Minibinder design against a ribonuclease PIN domain-containing protein

The target is a ribonuclease PIN domain-containing protein from Candidatus Bathyarchaeota archaeon.

Target sequence: MSKKILVLDSSAFIAGFDLINIQAYSPPLVIEELPKEGPIALRVKALQETKKLNIKKPSENSEKKVYEVSVKIGDKNVLSKADLQLLALAFELKTEGFEPIILTDDYAIQNVAYFLQLNFSSIATFGISKPLKWVIYCPACFKKYDVNKTVCDTCGTKLKRKAEKTNFS

Starting binder: NEQEKELTEEIIIKLMKKLSHLIYLFQQLLNDSDNDEEFEELVEEFRKILGKMRKLVKKVGIRFYDRQFRRFSRTFNMIVEAKEQ

Predicted starting complex, target first:
């Protein structure tokens, strides 16, 4: 049985997603980076009041493990203390039997997460970015396809992709 | 003034959401062999939005948004470098 949880980077709090069926975690240093006023602060407060956001500090053991991996990679990608704490929290939750998914658009964080064998996703994956989707189309006859095809069924022209807004929300 | 700061902050957040969408789209291109046109379109749009964000972040003077701009810029550089290899 899967125990999927989210581990939220600071930028994830710009999202308007609902955490209806999933618990979220964030370490104290990520929360400290957030604005103290305005829409992001209001969102954080609402998530805490509804008990959907858990603020948890990772153990020193988890921090040491992540730091060691980050040193191997970190010369090229400068990670903050908050970034390291975020990764350490996800690492610790995984060792406790959860299935954490780090929500971040930061490739430097994603790169370290990969070496730690931690799951991650872009923030858009969890519902803040519904309007853009790749659509496959024929540039000659403009027929669109939902599937990954290489040539148009009608005219044989090589298909292309473009980003389009989806209109279902 | 305070009203102008709130409007600037709202615009920065909208730009951050657009950058997040573009990163998602970059990730969708990873497994395709013929994506140069799409990739370059995303790179141009990403660079344009970063330029807008940079100006607004300096104007609003809030550390959180400055940090987020630097992180998006880092990710943009990593995306461009990875394609060139």
């Amino acid at each position: 049985m899967s125990k999927k949880i989210l581990v939220l980077d600071s930028s994830a709090f710009i999202a308007g997603f609902d955490l209806i069926n999933i618990q979220a975690y964030s370490p104290p240093l990520v929360i400290e980076e957030l604005p103290k006023e305005g829409p992001i602060a209001l969102r954080v407060k609402a998530l805490q009041e509804t008990k959907k956001l858990n603020i948890k500090k990772p153990s020193e053991n988890s921090e040491k493990k992540v730091y060691e991996v980050s040193v191997k990679i970190g010369d090229k990608n400068v990670l903050s203390k908050a970034d390291l704490q975020l990764l350490a929290l996800a690492f610790e939750l995984k060792t406790e039997g959860f299935e954490p998914i780090i929500l971040t658009d930061d490739y430097a964080i994603q790169n370290v997460a990969y070496f730690l064998q931690l799951n991650f996703s872009s923030i858009a994956t969890f519902g803040i970015s519904k309007p853009l989707k790749w659509v496959i189309y024929c540039p000659a006859c403009f027929k669109k396809y939902d599937v990954n095809k290489t040539v148009c069924d009608t005219c044989g022209t090589k298909l292309k992709r473009k980003a389009e807004k989806t209109n279902f929300s | 003034n305070e009203q102008e700061k709130e409007l600037t902050e709202e615009i920065i957040i909208k730009l951050m959401k657009k950058l997040s969408h573009l990163i998602y789209l970059f990730q969708q291109l990873l497994n395709d062999s013929d994506n140069d046109e799409e990739f370059e379109e995303l790179v141009e749009e990403f660079r344009k939005i970063l330029g807008k964000m940079r100006k607004l972040v300096k104007k609003v003077g809030i550390r959180f948004y400055d940090r987020q701009f630097r992180r998006f810029s880092r990710t943009f550089n990593m995306i461009v470098e990875a394609k060139e290899q």

All structures and outcomes here are computed predictions, and none was measured in an experiment.

Step 1. Following Leu30Ile, the binder was predicted to bind the target about as strongly as before. Neither side chain at this helix 1 position made steady contact with the target, which probably explains why exchanging the two isomers mattered little. The starting design remained the incumbent.

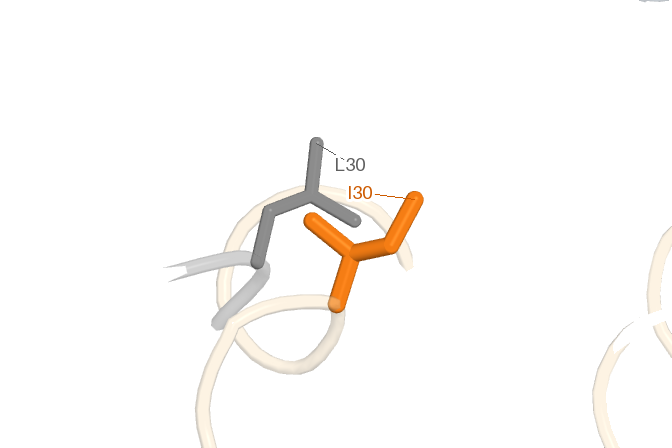
Leu30Ile, with the old side chain gray and the new one orange; target residues, blue in these close-ups, are too distant to appear here. These views use one predicted model apiece and draw its polar contacts as dashes; the text follows the consensus of the predictions, so the two can differ.

Step 2. The variant with Lys17Asp, Ser20Asn, Leu29Tyr and Gln68Glu seemed, in the model, to bind far less strongly than the incumbent and was dropped. In helix 1, Ser20 had hydrogen-bonded to the target's Asp105 and Ala124 backbone, whereas Asn20 only grazed them. Asp17 lost the lysine's contact with target Ile14. Glu68 kept the hydrogen bond to target Ser10, and position 29 stayed out of contact. The helix 1 losses were plausible causes, though neither was isolated.

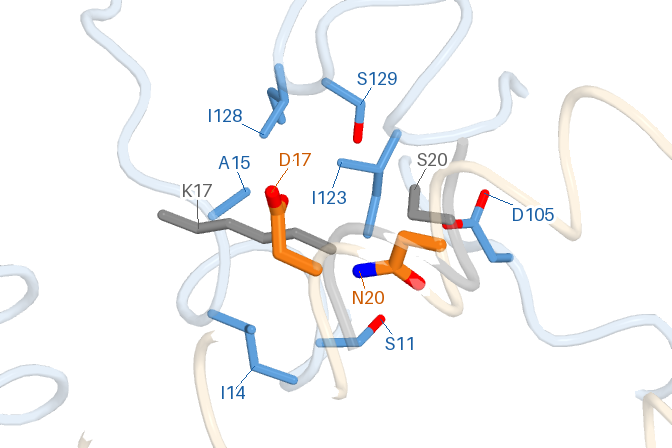
Ser20Asn and Lys17Asp, with target residues including Ile14, Ala15, Asp105 and Ile123.

Step 3. Owing to His21Asn, Leu42Ile, Arg71Asn and Thr75Tyr together, the predicted complex weakened, and the set was discarded. Arg71 in helix 3 had formed salt bridges with the target's Asp9 and Asp106 and a hydrogen bond with its Ser10; the short, neutral asparagine kept none of these. Tyr75 lost the threonine's hydrogen bond to the backbone of target Tyr107. The binder repositioned, and new contacts from Asn21 to target Leu132 and Ile42 to target Trp134 apparently did not compensate.

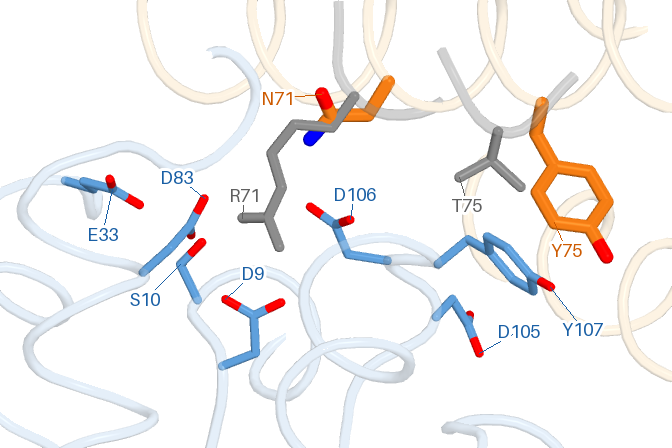
Arg71Asn and Thr75Tyr, with target Asp9, Ser10, Asp105, Asp106 and Tyr107.

Step 4. The combination of His21Lys, Tyr24His, Leu25Asp and Gln68Lys was predicted to be unfavorable for binding and was not kept. Lys68 in helix 3 gained a salt bridge with target Asp9, but the binder moved and its Arg71 lost both that aspartate and target Ser10. The lysine may have competed with the arginine for the same site. His24 rested against target Thr125, while positions 21 and 25 contributed little contact.

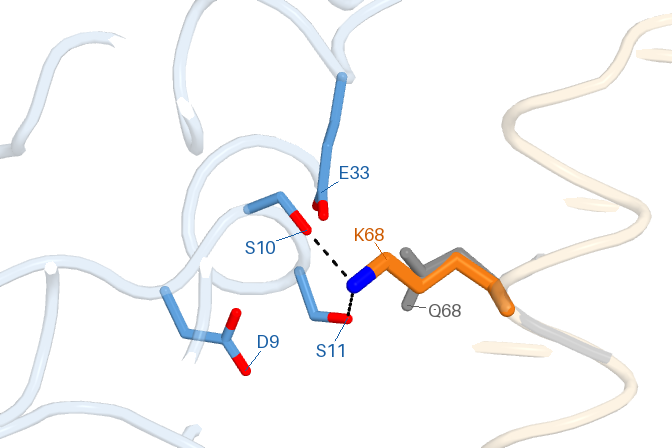
Gln68Lys, with the old binder laid onto the new pose, beside target Asp9, Ser10, Ser11 and Glu33.

Step 5. Following Phe64Gln, the binder was expected to bind more weakly, so the incumbent stayed. The helix 3 phenylalanine had nestled against the target's Ser10, Leu34, Pro35 and Ile40. Glutamine kept Leu34 and Pro35 and reached Glu33, but lost Ser10 and Ile40. This single mutation suggested that the largely nonpolar patch suits an aromatic ring better than a flexible amide.

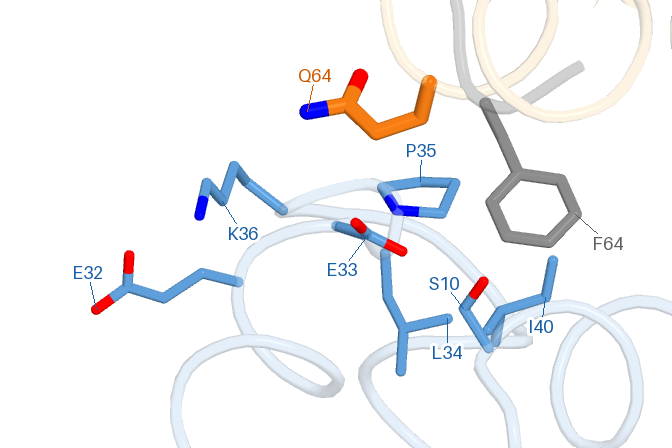
Phe64Gln, with target Ser10, Glu33, Leu34, Pro35 and Ile40.

Step 6. The Asp34Glu variant appeared, by prediction, to bind about as strongly as the incumbent, which was retained. This binder loop position kept its charge and had no lasting target contact in either form. The salt bridge between binder Arg67 and target Glu33 disappeared without evident cost, hinting that it was dispensable.

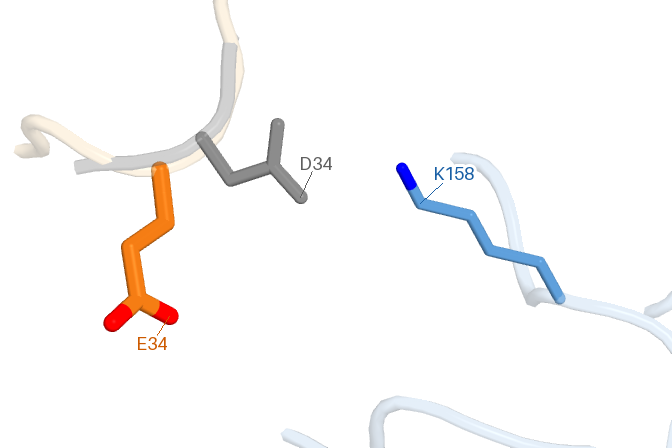
Asp34Glu, with target Lys158.

Step 7. With Lys17Arg, Glu37Tyr, Phe64Asn and Arg67Asn, the modelled complex weakened, and the mutations were rejected. Asn64 hydrogen-bonded to the backbone of target Glu33 but retained only Pro35 of the patch the ring had covered, echoing step 5. Asn67 lost hold of target Glu33, Arg17 moved from target Ile14 to Ala15, and position 37 stayed off the interface. Removing the ring was a likely contributor.

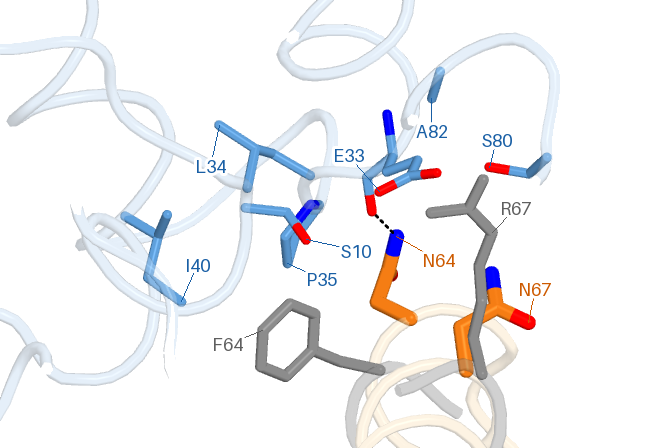
Phe64Asn and Arg67Asn, with target Ser10, Glu33, Leu34, Pro35 and Ile40.

Step 8. Glu38Gln had essentially no predicted effect on binding and was not carried forward. The position lay in helix 2, without steady target contact before or after, so removing its charge left the interface as it was.

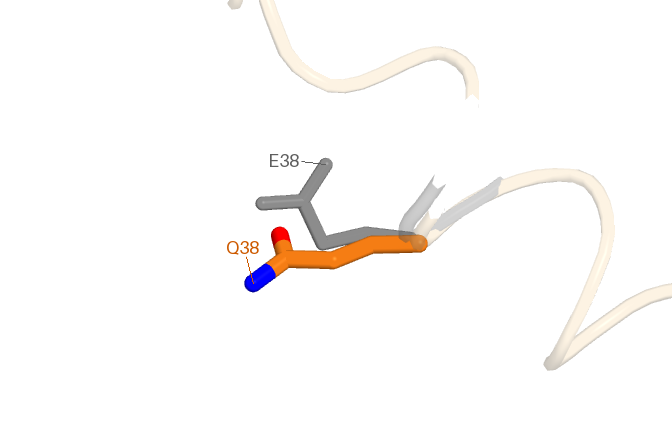
Glu38Gln, with the old binder laid onto the new pose and no target residue near enough to draw.

Step 9. Following His21Lys, the binder was predicted to bind about as strongly as before, and the incumbent stood. The helix 1 histidine had only brushed target Ala124. Lysine lay against target Ile128 but brought its positive charge near target Lys165, so a small gain and a small repulsion may have cancelled. The result also suggested that this mutation alone did not account for step 4.

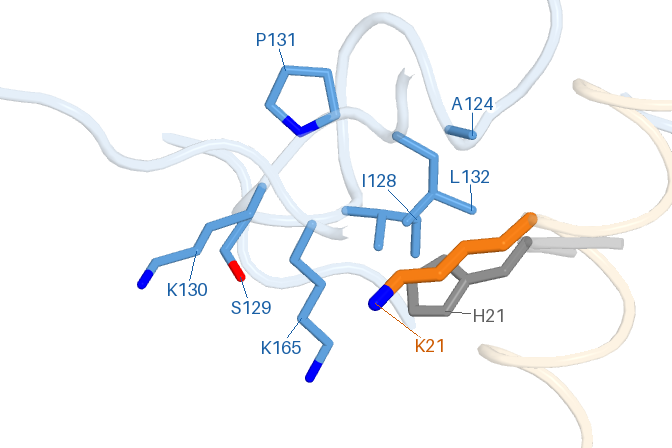
His21Lys, with target residues including Ala124, Ile128 and Lys165.

Step 10. The variant carrying Lys17Gln, Arg74Tyr, Ile79Glu and Glu81Gln seemed to bind far less strongly than the incumbent in the prediction and was discarded. Arg74 in helix 3 had paired with the target's Asp83 and Asp106 and hydrogen-bonded to its Val78 backbone. Uncharged Tyr74 made no stable contact, which probably cost much. New hydrogen bonds from Gln17 to the target's Ile14 backbone and from Glu79 to its Tyr107 did not rescue the design. Position 81 remained uninvolved.

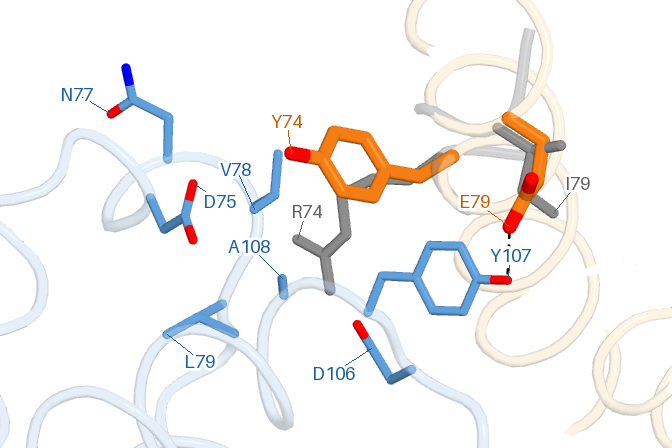
Arg74Tyr and Ile79Glu, with target Val78, Asp106, Tyr107 and Ala108.

Step 11. Owing to the combined Met16Trp, Gln27Leu, Arg67Leu and Arg71Tyr mutations, the predicted complex weakened sharply, and the incumbent was kept. Tyr71 leaned on target Asp105 but replaced none of the arginine's salt bridges, and neither Leu67 nor Leu27 held a target contact. Bulky Trp16 spread from target Ile14 onto Ala15 and Ile123, while the binder settled differently and its Ser20 lost its hydrogen bonds. As in step 3, removing Arg71 was a plausible cause, though crowding by the tryptophan could have contributed.

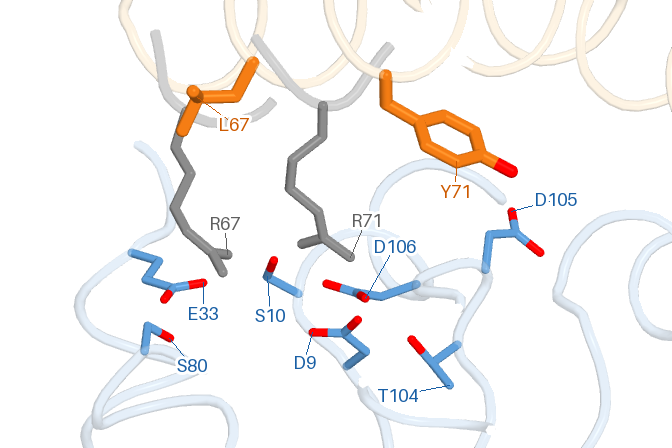
Arg71Tyr and Arg67Leu, with target Asp9, Ser10, Glu33, Asp105 and Asp106.

Step 12. Gln27Leu on its own was predicted to be favorable for binding, and this variant became the incumbent. The helix 1 glutamine had only skimmed the target's Tyr107, Gln110 and Ser122. Leucine settled against the target's aromatic Tyr107, Phe120 and Trp134, probably burying nonpolar surface that suited an amide poorly. Nearby, binder Tyr24 gained a hydrogen bond to target Ser129. The same leucine had found no partner in step 11, so its benefit apparently depended on how the rest of the binder sat.

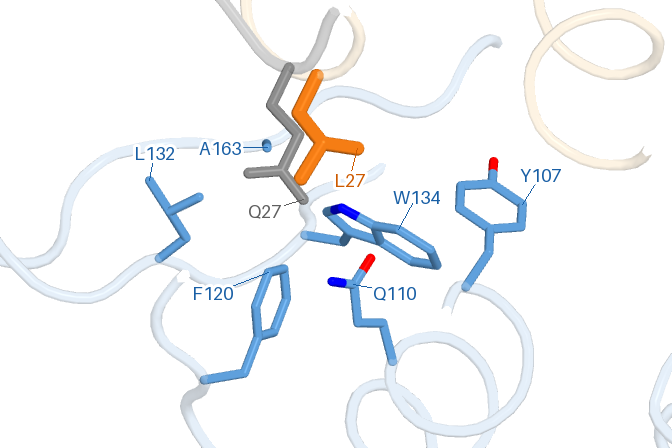
Gln27Leu, with the old binder laid onto the new pose, among target residues including Tyr107, Phe120 and Trp134.

Step 13. Following Ser20Arg, Leu27Val, Gln68Tyr and Glu81Tyr, the binder was expected to bind much more weakly, and the set was dropped. The shorter Val27 no longer reached the target's aromatic cluster. Arg20 formed a salt bridge with target Asp105 and Tyr68 added a hydrogen bond to target Asp9, but the binder was displaced and its Ile23 and Tyr24 lost contacts. These larger side chains may have fitted poorly despite their new bonds. Tyr81 stayed clear of the target.

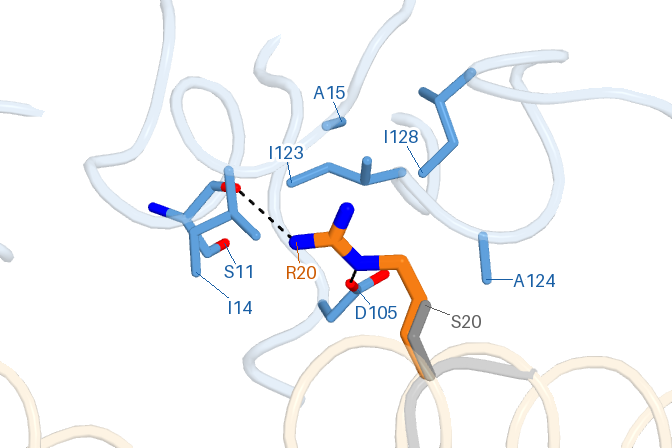
Ser20Arg, with the old binder laid onto the new pose, near target Ser11, Asp105, Ile123 and Ala124.

Step 14. The variant with Gln28Met, Arg67Lys, Arg74Met and Thr75Asn appeared in the model to bind far less strongly than the incumbent and was rejected. Met74 touched target Val78 but could not replace the salt bridges to the target's Asp83 and Asp106. The other changes looked mild: Lys67 paired with target Glu33, Asn75 preserved the hydrogen bond to the target's Tyr107 backbone, and position 28 still only grazed target Leu132. The missing charge at 74 was therefore the leading suspect.

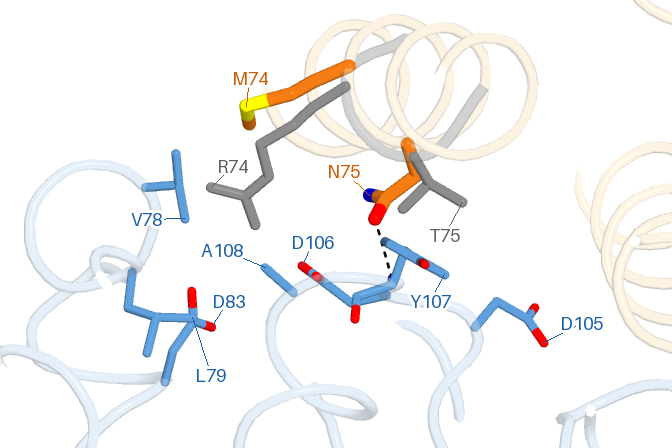
Thr75Asn and Arg74Met, with target Val78, Asp83, Asp106 and Tyr107.

Step 15. With Ile23His, Tyr24Asn, Leu30Val and Arg74His, the computed complex weakened greatly, leaving the incumbent in place. His74, shorter than arginine and mostly neutral, made only glancing contact with target Ala108 and none with the aspartates. In helix 1, Asn24 lost target Ser129 and Val30 fell out of contact, although His23 gained a hydrogen bond to target Gln110. The result again pointed toward Arg74 without isolating it.

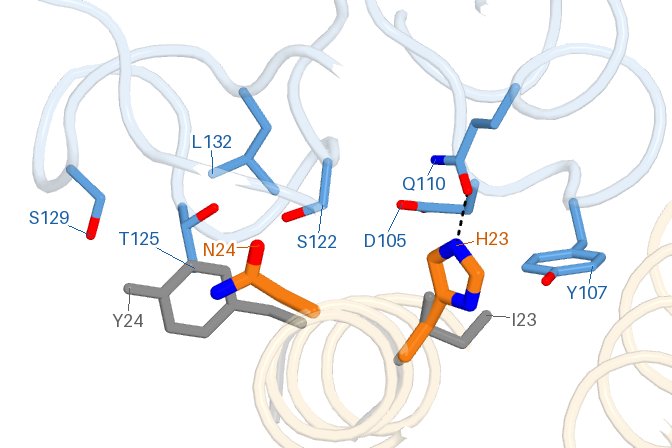
Tyr24Asn and Ile23His, with target Asp105, Tyr107, Gln110, Ser122, Thr125 and Ser129.

Step 16. Together, Glu10Leu, Tyr24His, Phe64Tyr and Ala82Asp were predicted to be favorable for binding, and all were carried into a new incumbent. Leu10 in helix 1 met target Pro39, where glutamate had made no steady contact. Tyr64 kept a ring against the target's Leu34 and Pro35, gave up Ile40, and hydrogen-bonded to the Ser10 backbone. In helix 3, where alanine had hardly reached the target, Asp82 formed a hydrogen bond with target Tyr107 and a salt bridge with target Arg161. His24 kept target Thr125 but lost Ser122 and Ser129. The gain could not be assigned to any one mutation.

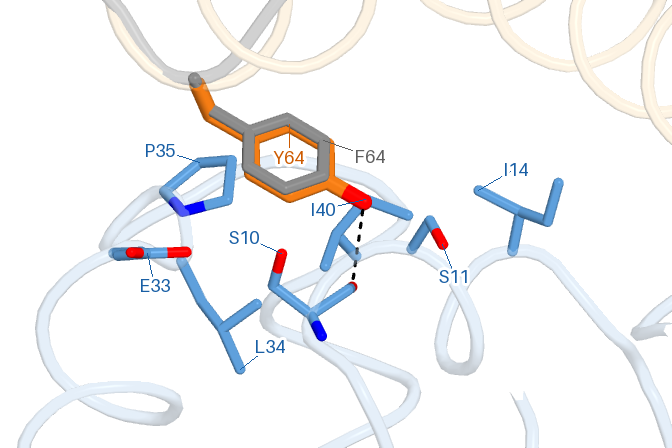
Phe64Tyr, with target Ser10, Leu34, Pro35 and Ile40.

Step 17. Following Ile13Glu, the binder was predicted to bind about as strongly as before, and the mutation was not adopted. The helix 1 isoleucine had touched the target's Ile14, Pro39 and Ile40. Glutamate kept Ile14 and exchanged the others for a salt bridge with target Arg43, apparently an even trade of nonpolar contact for charge pairing.

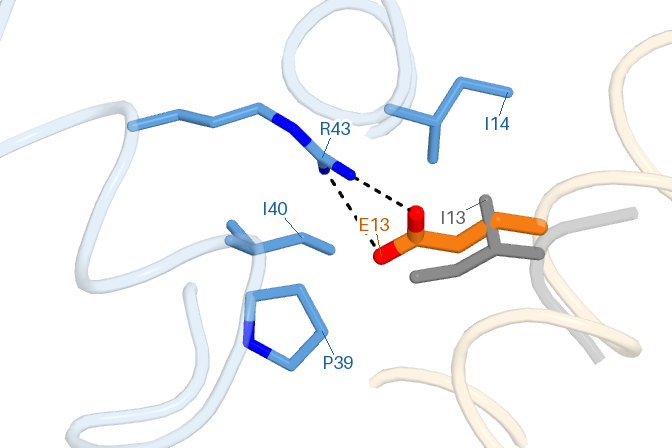
Ile13Glu, with target Ile14, Pro39, Ile40 and Arg43.

Step 18. The variant with Leu27Ala, Tyr64Phe, Arg67Lys and Arg74Ala seemed, as modelled, to bind less strongly than the incumbent and was discarded. Ala27 was too small to reach the target's Tyr107 and Trp134, and Ala74 lost its Val78 and Asp106. Phe64 kept the ring contacts but not the hydrogen bond to target Ser10, while Lys67 preserved the salt bridge with target Glu33. The two truncations were the likeliest causes, consistent with earlier steps.

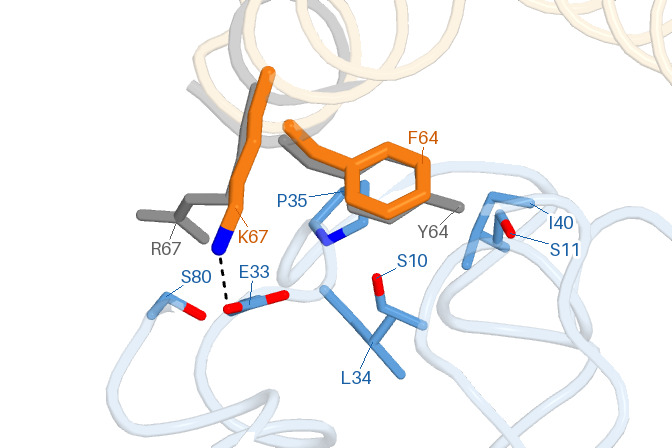
Tyr64Phe and Arg67Lys, with target Ser10, Glu33, Leu34 and Pro35.

The best design overall came from step 16 and carried Glu10Leu, Tyr24His, Gln27Leu, Phe64Tyr and Ala82Asp. It was predicted to bind better than the starting design, and its interface was modelled with confidence.

Final binder: NEQEKELTELIIIKLMKKLSHLIHLFLQLLNDSDNDEEFEELVEEFRKILGKMRKLVKKVGIRYYDRQFRRFSRTFNMIVEDKEQ

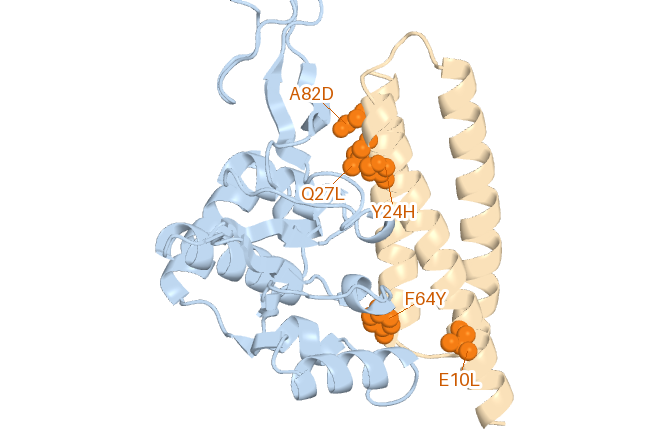
The whole final complex, with the target pale blue, the binder pale orange and the side chains that differ from the start shown as orange spheres.

The predictions favored a binder that met this target with helices 1 and 3. In helix 3, they favored long, positive side chains, Arg71 and Arg74, facing the target's Asp9, Asp83 and Asp106. Every variant lacking either arginine fared worse, although all carried other mutations too. Position 64 suited an aromatic ring against target Leu34 and Pro35. In helix 1, the best-supported gain was leucine at 27, nonpolar and long enough to reach target Tyr107 and Trp134, while a small hydrogen-bonding serine appeared to suit position 20 beside target Asp105 and Ala124. Leu10, His24, Tyr64 and Asp82 were favored as a group.

The predictions argued against uncharged residues at binder positions 71 and 74, amides at 64, shorter side chains at 27 and, less certainly, larger ones at 20 or replacements for Gln68. New hydrogen bonds or salt bridges did not rescue designs that lost the central contacts. The single mutations tried at positions 13, 21, 30, 34 and 38 were tolerated but brought no predicted gain.